Scientist: The target is a beta-lactamase-related domain-containing protein from the Terrabacteria group: MTESERDVTTNNATSRLQQTYDLIDSFIERGELDGAAVAVAWRGEPIGEHHAGNARPGVAATSTTVWPLASISKVYTAAAVVALVERGVLTLSMPVRMILPEVTGDGRETITLRHLLTHTSGLIYESPEMEQRLLTQTPLDELVDEALTYSLQFSPGSQHAYSDYNYAIAGRAAAVAAGRPFPELVRELVLDPAGLRDTWFPPSDEIFGRLAKVAGPLGEGTPGDMYNGDYGLGMAHPAFGVSATVSDLLRFGLLFAPGGKTRVLSEAGVRVMTTDQTGGNTPGSLLPDLPAQHTPWGAGFSVKGNTGMSGDLLSTASFGHGGATGCTLQIDPVDDIVIAYVSNKHARTGRPPFTRRQVSVVNTVMAALTRSPLR

The starting design is a 73-residue minibinder: MSENEKFRKRLKEFLNRFKMQNKELAKELLSKLHRLTDEDLQEIKEIASGVAHASEDIQIDVLIEALFRILNR

Where do they meet?

Colleague: Mostly on target loops. Binder helices 1 and 4 cover the target's Leu286 and Leu287 and, with helix 2, its arginine-rich stretch from Arg348 to Arg356. All structures and effects on binding here are computed, not measured.

Scientist: What happens with binder Leu25 to Tyr plus His53 to Thr?

Colleague: That variant ranks lower than the start. In helix 2, position 25 trades the target's Pro352 for Arg351, while loop position 53 swaps packing against target Gln293 for a backbone hydrogen bond. Either mutation could be responsible.

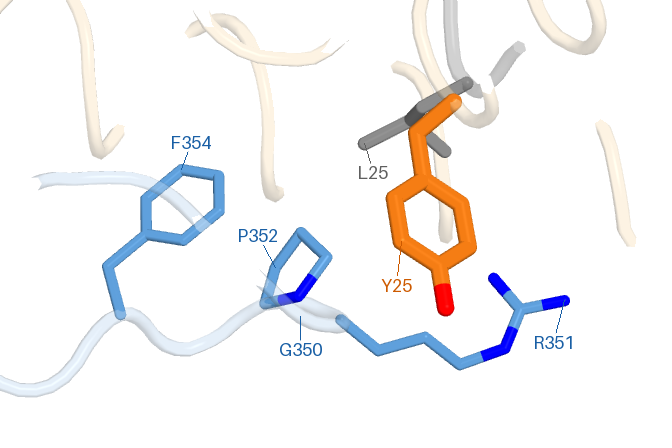
Leu25 to Tyr near target Arg351 and Pro352, with the old side chain gray, the new one orange and target residues blue. Each close-up shows one of several predicted models, with close polar atoms joined by dashes; the text follows the consensus of the predictions, so the two can differ.

Scientist: And Glu28 to Asp with Asp61 to Ala?

Colleague: The predicted effect is negative. The shorter Asp28 loses the salt bridge to target Arg351, and Ala61 in helix 4 loses those to Arg348 and Arg356. Lost charge pairing is the likely cost, though I can't divide it between them.

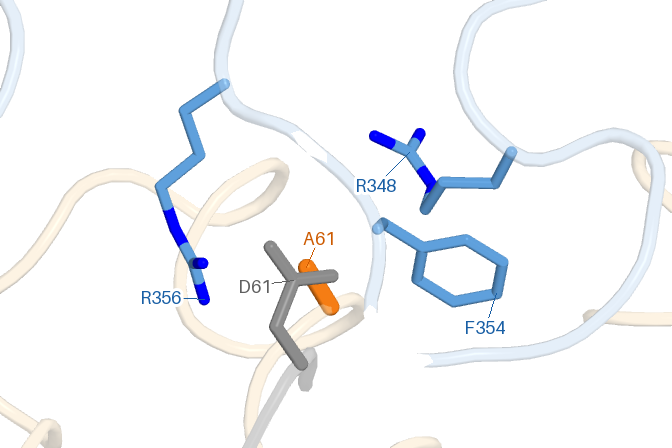
Asp61 to Ala beside target Arg348, Phe354 and Arg356.

Scientist: What about Ser49 to Ala?

Colleague: It ranks about level. This helix 3 serine only grazes target Leu290 and Pro291, so its hydroxyl seems dispensable.

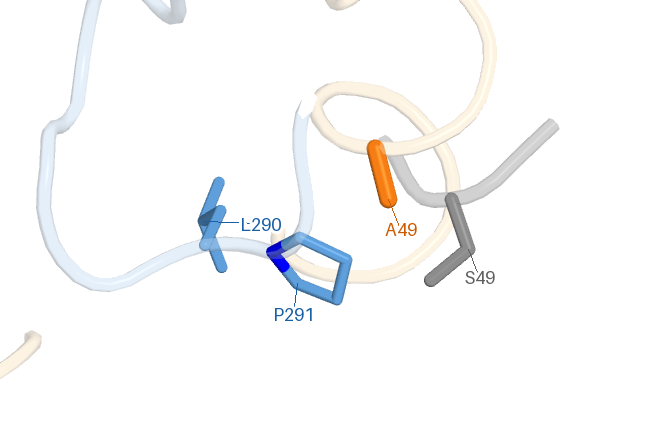
Ser49 to Ala near target Leu290 and Pro291.

Scientist: Phe68 to Tyr?

Colleague: Little change is predicted. Either ring reaches from helix 4 to target Arg351 and Pro352, and the added hydroxyl brings no evident benefit.

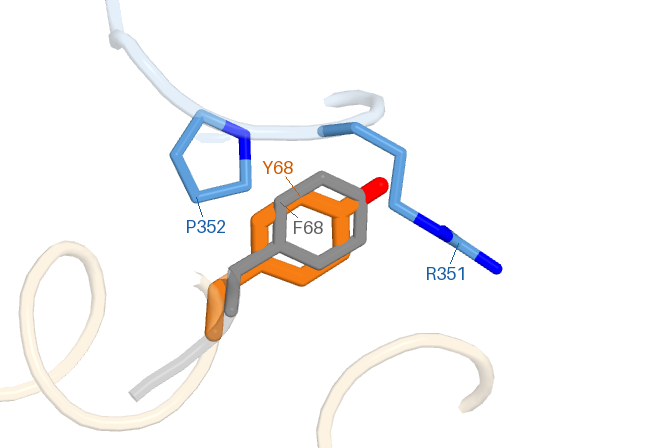
Phe68 to Tyr with target Arg351 and Pro352.

Scientist: How does Phe14 to Asp with Leu25 to Ala fare?

Colleague: It is predicted to bind worse, and the binder can't be placed reliably. Phe14, in helix 1, and Leu25 originally cover target Leu286 and Pro352 respectively. A charge and a small methyl group are probably poor substitutes on those nonpolar surfaces.

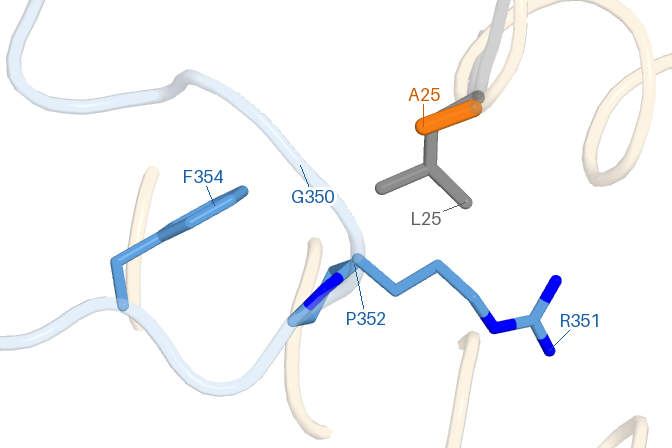
Leu25 to Ala near target Arg351, Pro352 and Phe354.

Scientist: Ser49 to Thr together with Ser55 to Ala?

Colleague: The ranking hardly moves. Thr49 settles against target Pro291, while loop position 55 gives up a faint touch on target Thr307 through Met309. The start remains the current lead.

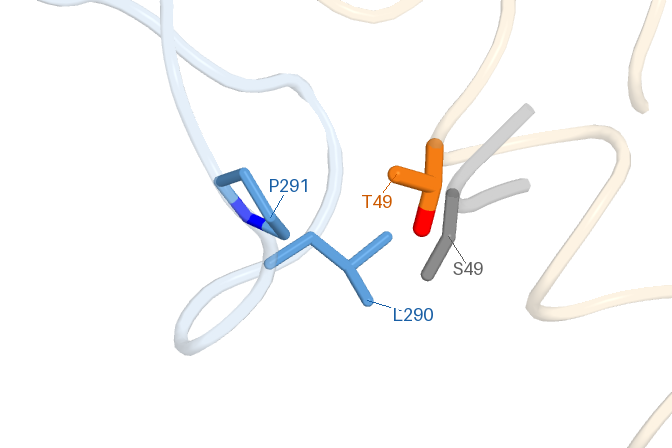
Ser49 to Thr beside target Leu290 and Pro291.

Scientist: What of Asp61 to Ile plus Glu65 to Tyr?

Colleague: This variant scores far below the current lead, with no trustworthy model of the complex. It removes two helix 4 acids: Asp61 pairs with target Arg348 and Arg356, and Glu65 hydrogen-bonds to the target's Phe354 backbone. Bulky, uncharged replacements plausibly suit this positive loop badly.

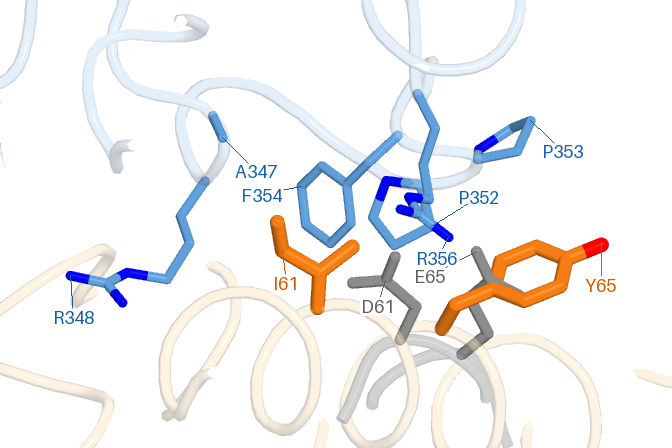
Asp61 to Ile and Glu65 to Tyr near target Arg348, Phe354 and Arg356.

Scientist: Phe7 to Tyr?

Colleague: The predicted effect is neutral. Both rings rest on target Leu287 from helix 1, preserving the hydrophobic contact.

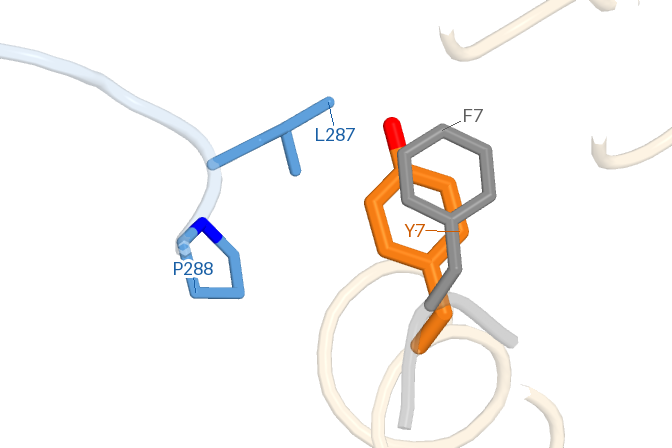
Phe7 to Tyr with target Leu287 and Pro288.

Scientist: And His53 to Tyr?

Colleague: It scores about even. Tyrosine lies against target Gln293 just as histidine does, so the larger ring apparently adds little.

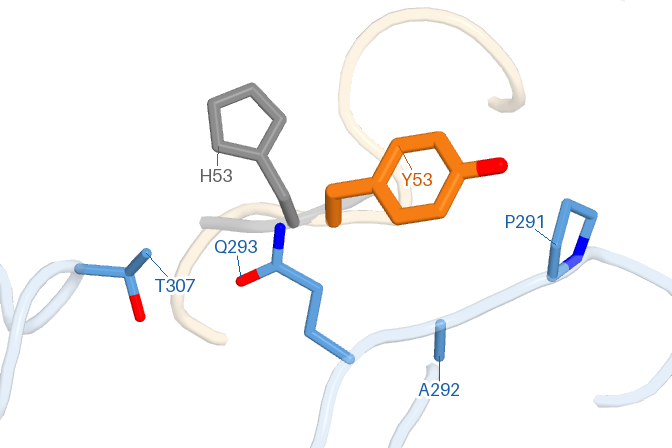
His53 to Tyr near target Gln293 and Thr307.

Scientist: How about Ser49 to Glu with Asp61 to Tyr?

Colleague: The pair is expected to hurt. Glu49 meets target Leu290. Tyr61 still touches target Phe354 and Arg356 and adds a hydrogen bond to the Phe354 backbone, but its salt bridges are gone. Binder Phe18 and Asp57 also lose contacts with target Arg348. I suspect a ring can't compensate for the missing charge.

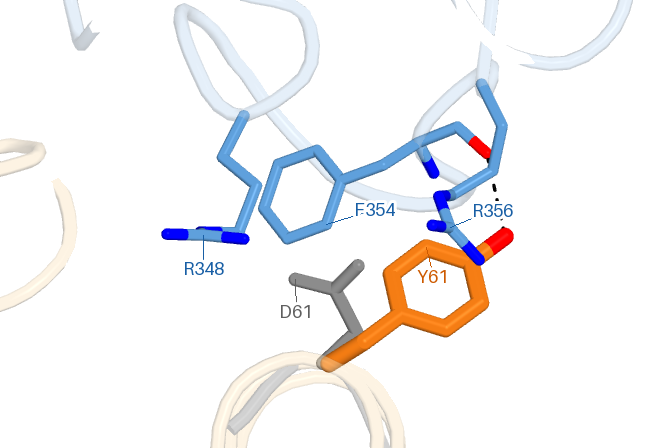
Asp61 to Tyr beside target Arg348, Phe354 and Arg356.

Scientist: Arg10 to His?

Colleague: It ranks higher and becomes the current lead, so His10 carries forward. In helix 1, the salt bridge to target Asp289 becomes a hydrogen bond, and the ring also meets Pro288. Binder Phe7 shifts from target Leu287 to Asp289, and binder Leu63 leaves Leu287, while helix 3 gains packing against target Leu290 and Pro291. A compact ring may fit this loop more closely than a long, flexible arginine.

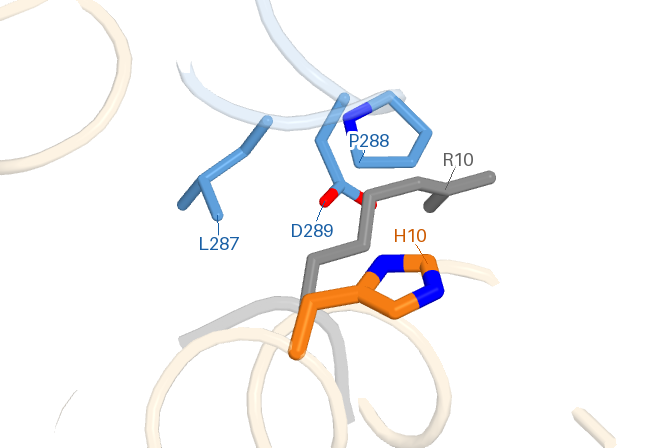
Arg10 to His with target Leu287, Pro288 and Asp289.

Scientist: On that background, what does Ile60 to Val do?

Colleague: Predicted binding stays much the same. Valine keeps this helix 4 position against target Leu286 and Arg348, despite being one carbon smaller.

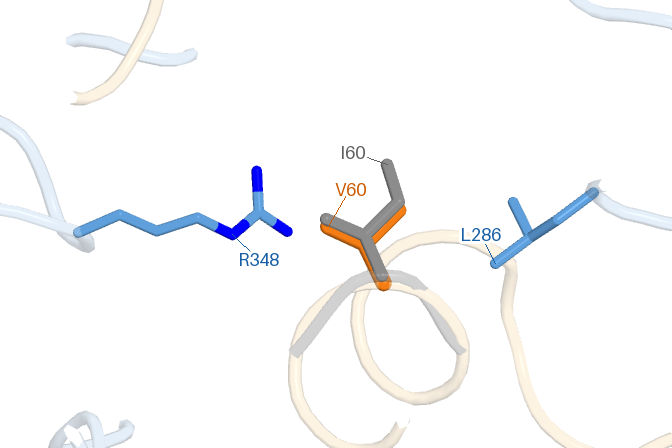
Ile60 to Val near target Leu286 and Arg348.

Scientist: His53 to Gly?

Colleague: It ranks alongside the current lead and isn't kept. His53 now only brushes target Gln293, whereas the glycine backbone hydrogen-bonds to target Thr307. Binder Ala54 and Glu56 also pick up target Met309 and Tyr162, but the added contacts don't explain the flat result.

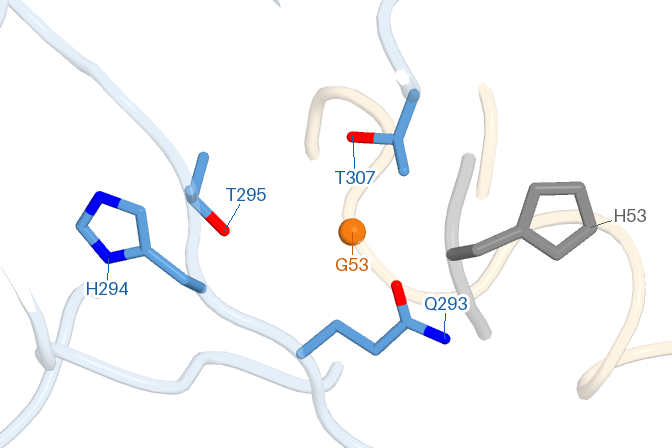
His53 to Gly beside target Gln293 and Thr307.

Scientist: Ile58 to Tyr?

Colleague: No real difference is expected. From helix 4, isoleucine scarcely reaches target Arg356. Tyrosine lies against both that residue and Met309, yet the extra packing earns nothing apparent.

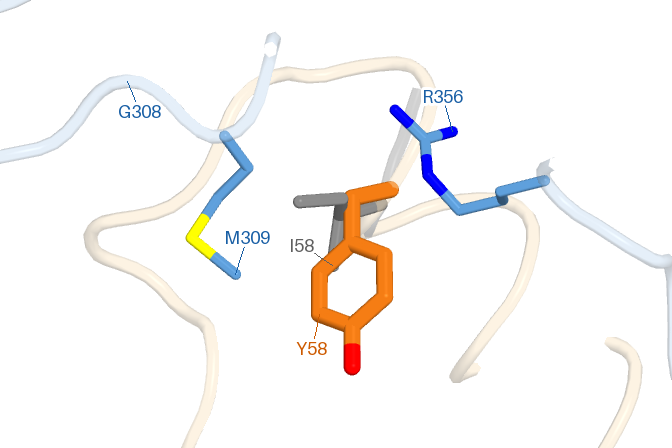
Ile58 to Tyr with target Met309 and Arg356.

Scientist: What about Lys23 to Arg plus Ile58 to Glu?

Colleague: They score roughly level with the current lead, which stays. Arg23 in helix 2 preserves the salt bridge to target Glu131, and Glu58 only skims target Arg356, as isoleucine does.

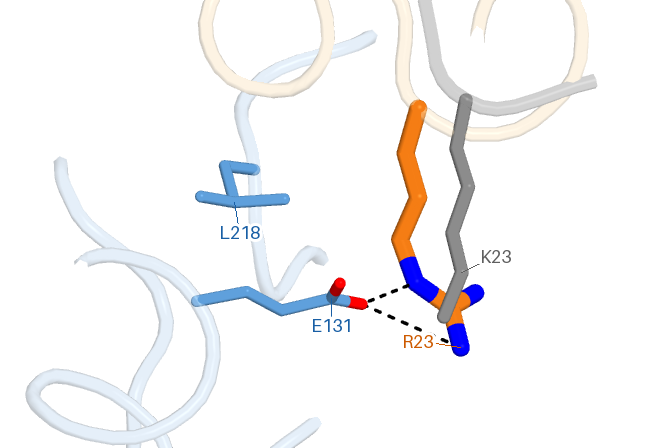
Lys23 to Arg near target Glu131 and Leu218.

Scientist: And His53 to Gly plus Ile58 to Glu?

Colleague: This variant is predicted to bind better and becomes the current lead. Gly53 again bonds to target Thr307, and Glu58 now hydrogen-bonds to the backbone of target Met309 and Ser310. Binder His10 and Leu11 gain target Leu287, although binder Phe14 and Phe18 lose target Leu286 and Phe354. Neither mutation helps in its earlier variant, so glycine's flexibility may let the glutamate reach those backbone groups.

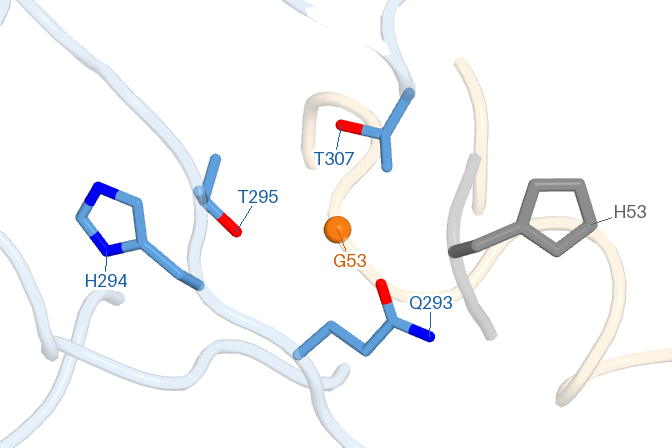
His53 to Gly with target Gln293 and Thr307.

Scientist: Which design is best overall?

Colleague: The one carrying Arg10 to His, His53 to Gly and Ile58 to Glu. It ranks far higher than the start and has a confidently predicted interface: MSENEKFRKHLKEFLNRFKMQNKELAKELLSKLHRLTDEDLQEIKEIASGVAGASEDEQIDVLIEALFRILNR

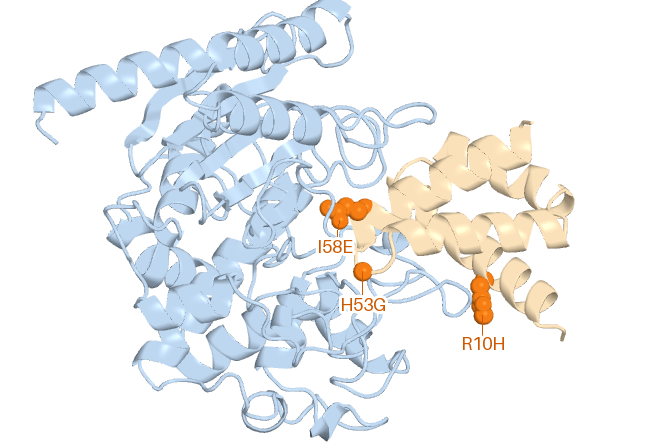
The final complex, with the target pale blue, the binder pale orange and side chains that differ from the start as orange spheres.

Scientist: So what does this target want from a binder?

Colleague: The predictions favor acids facing its arginines. In the final model, binder Asp57 and Asp61 pair with target Arg348, Glu28 with Arg351, and Glu65 with Arg356. They also favor histidine at binder position 10 against target Pro288 and Asp289, and Gly53 together with Glu58 along target Thr307 to Ser310.

Nonpolar side chains supply much of the packing: binder Ile60 and Leu63 on target Leu286, Ile64 on Phe354, and Leu25 and Phe68 on Pro352. Binder position 23 offers target Glu131 a positive charge. Conservative swaps at binder positions 7, 23, 49, 60 and 68 appear tolerated.

Avoid stripping the charge from binder Asp61, or replacing Leu25 with something much larger or smaller. Every such variant ranks lower, although each carries a second mutation, so the blame remains an inference.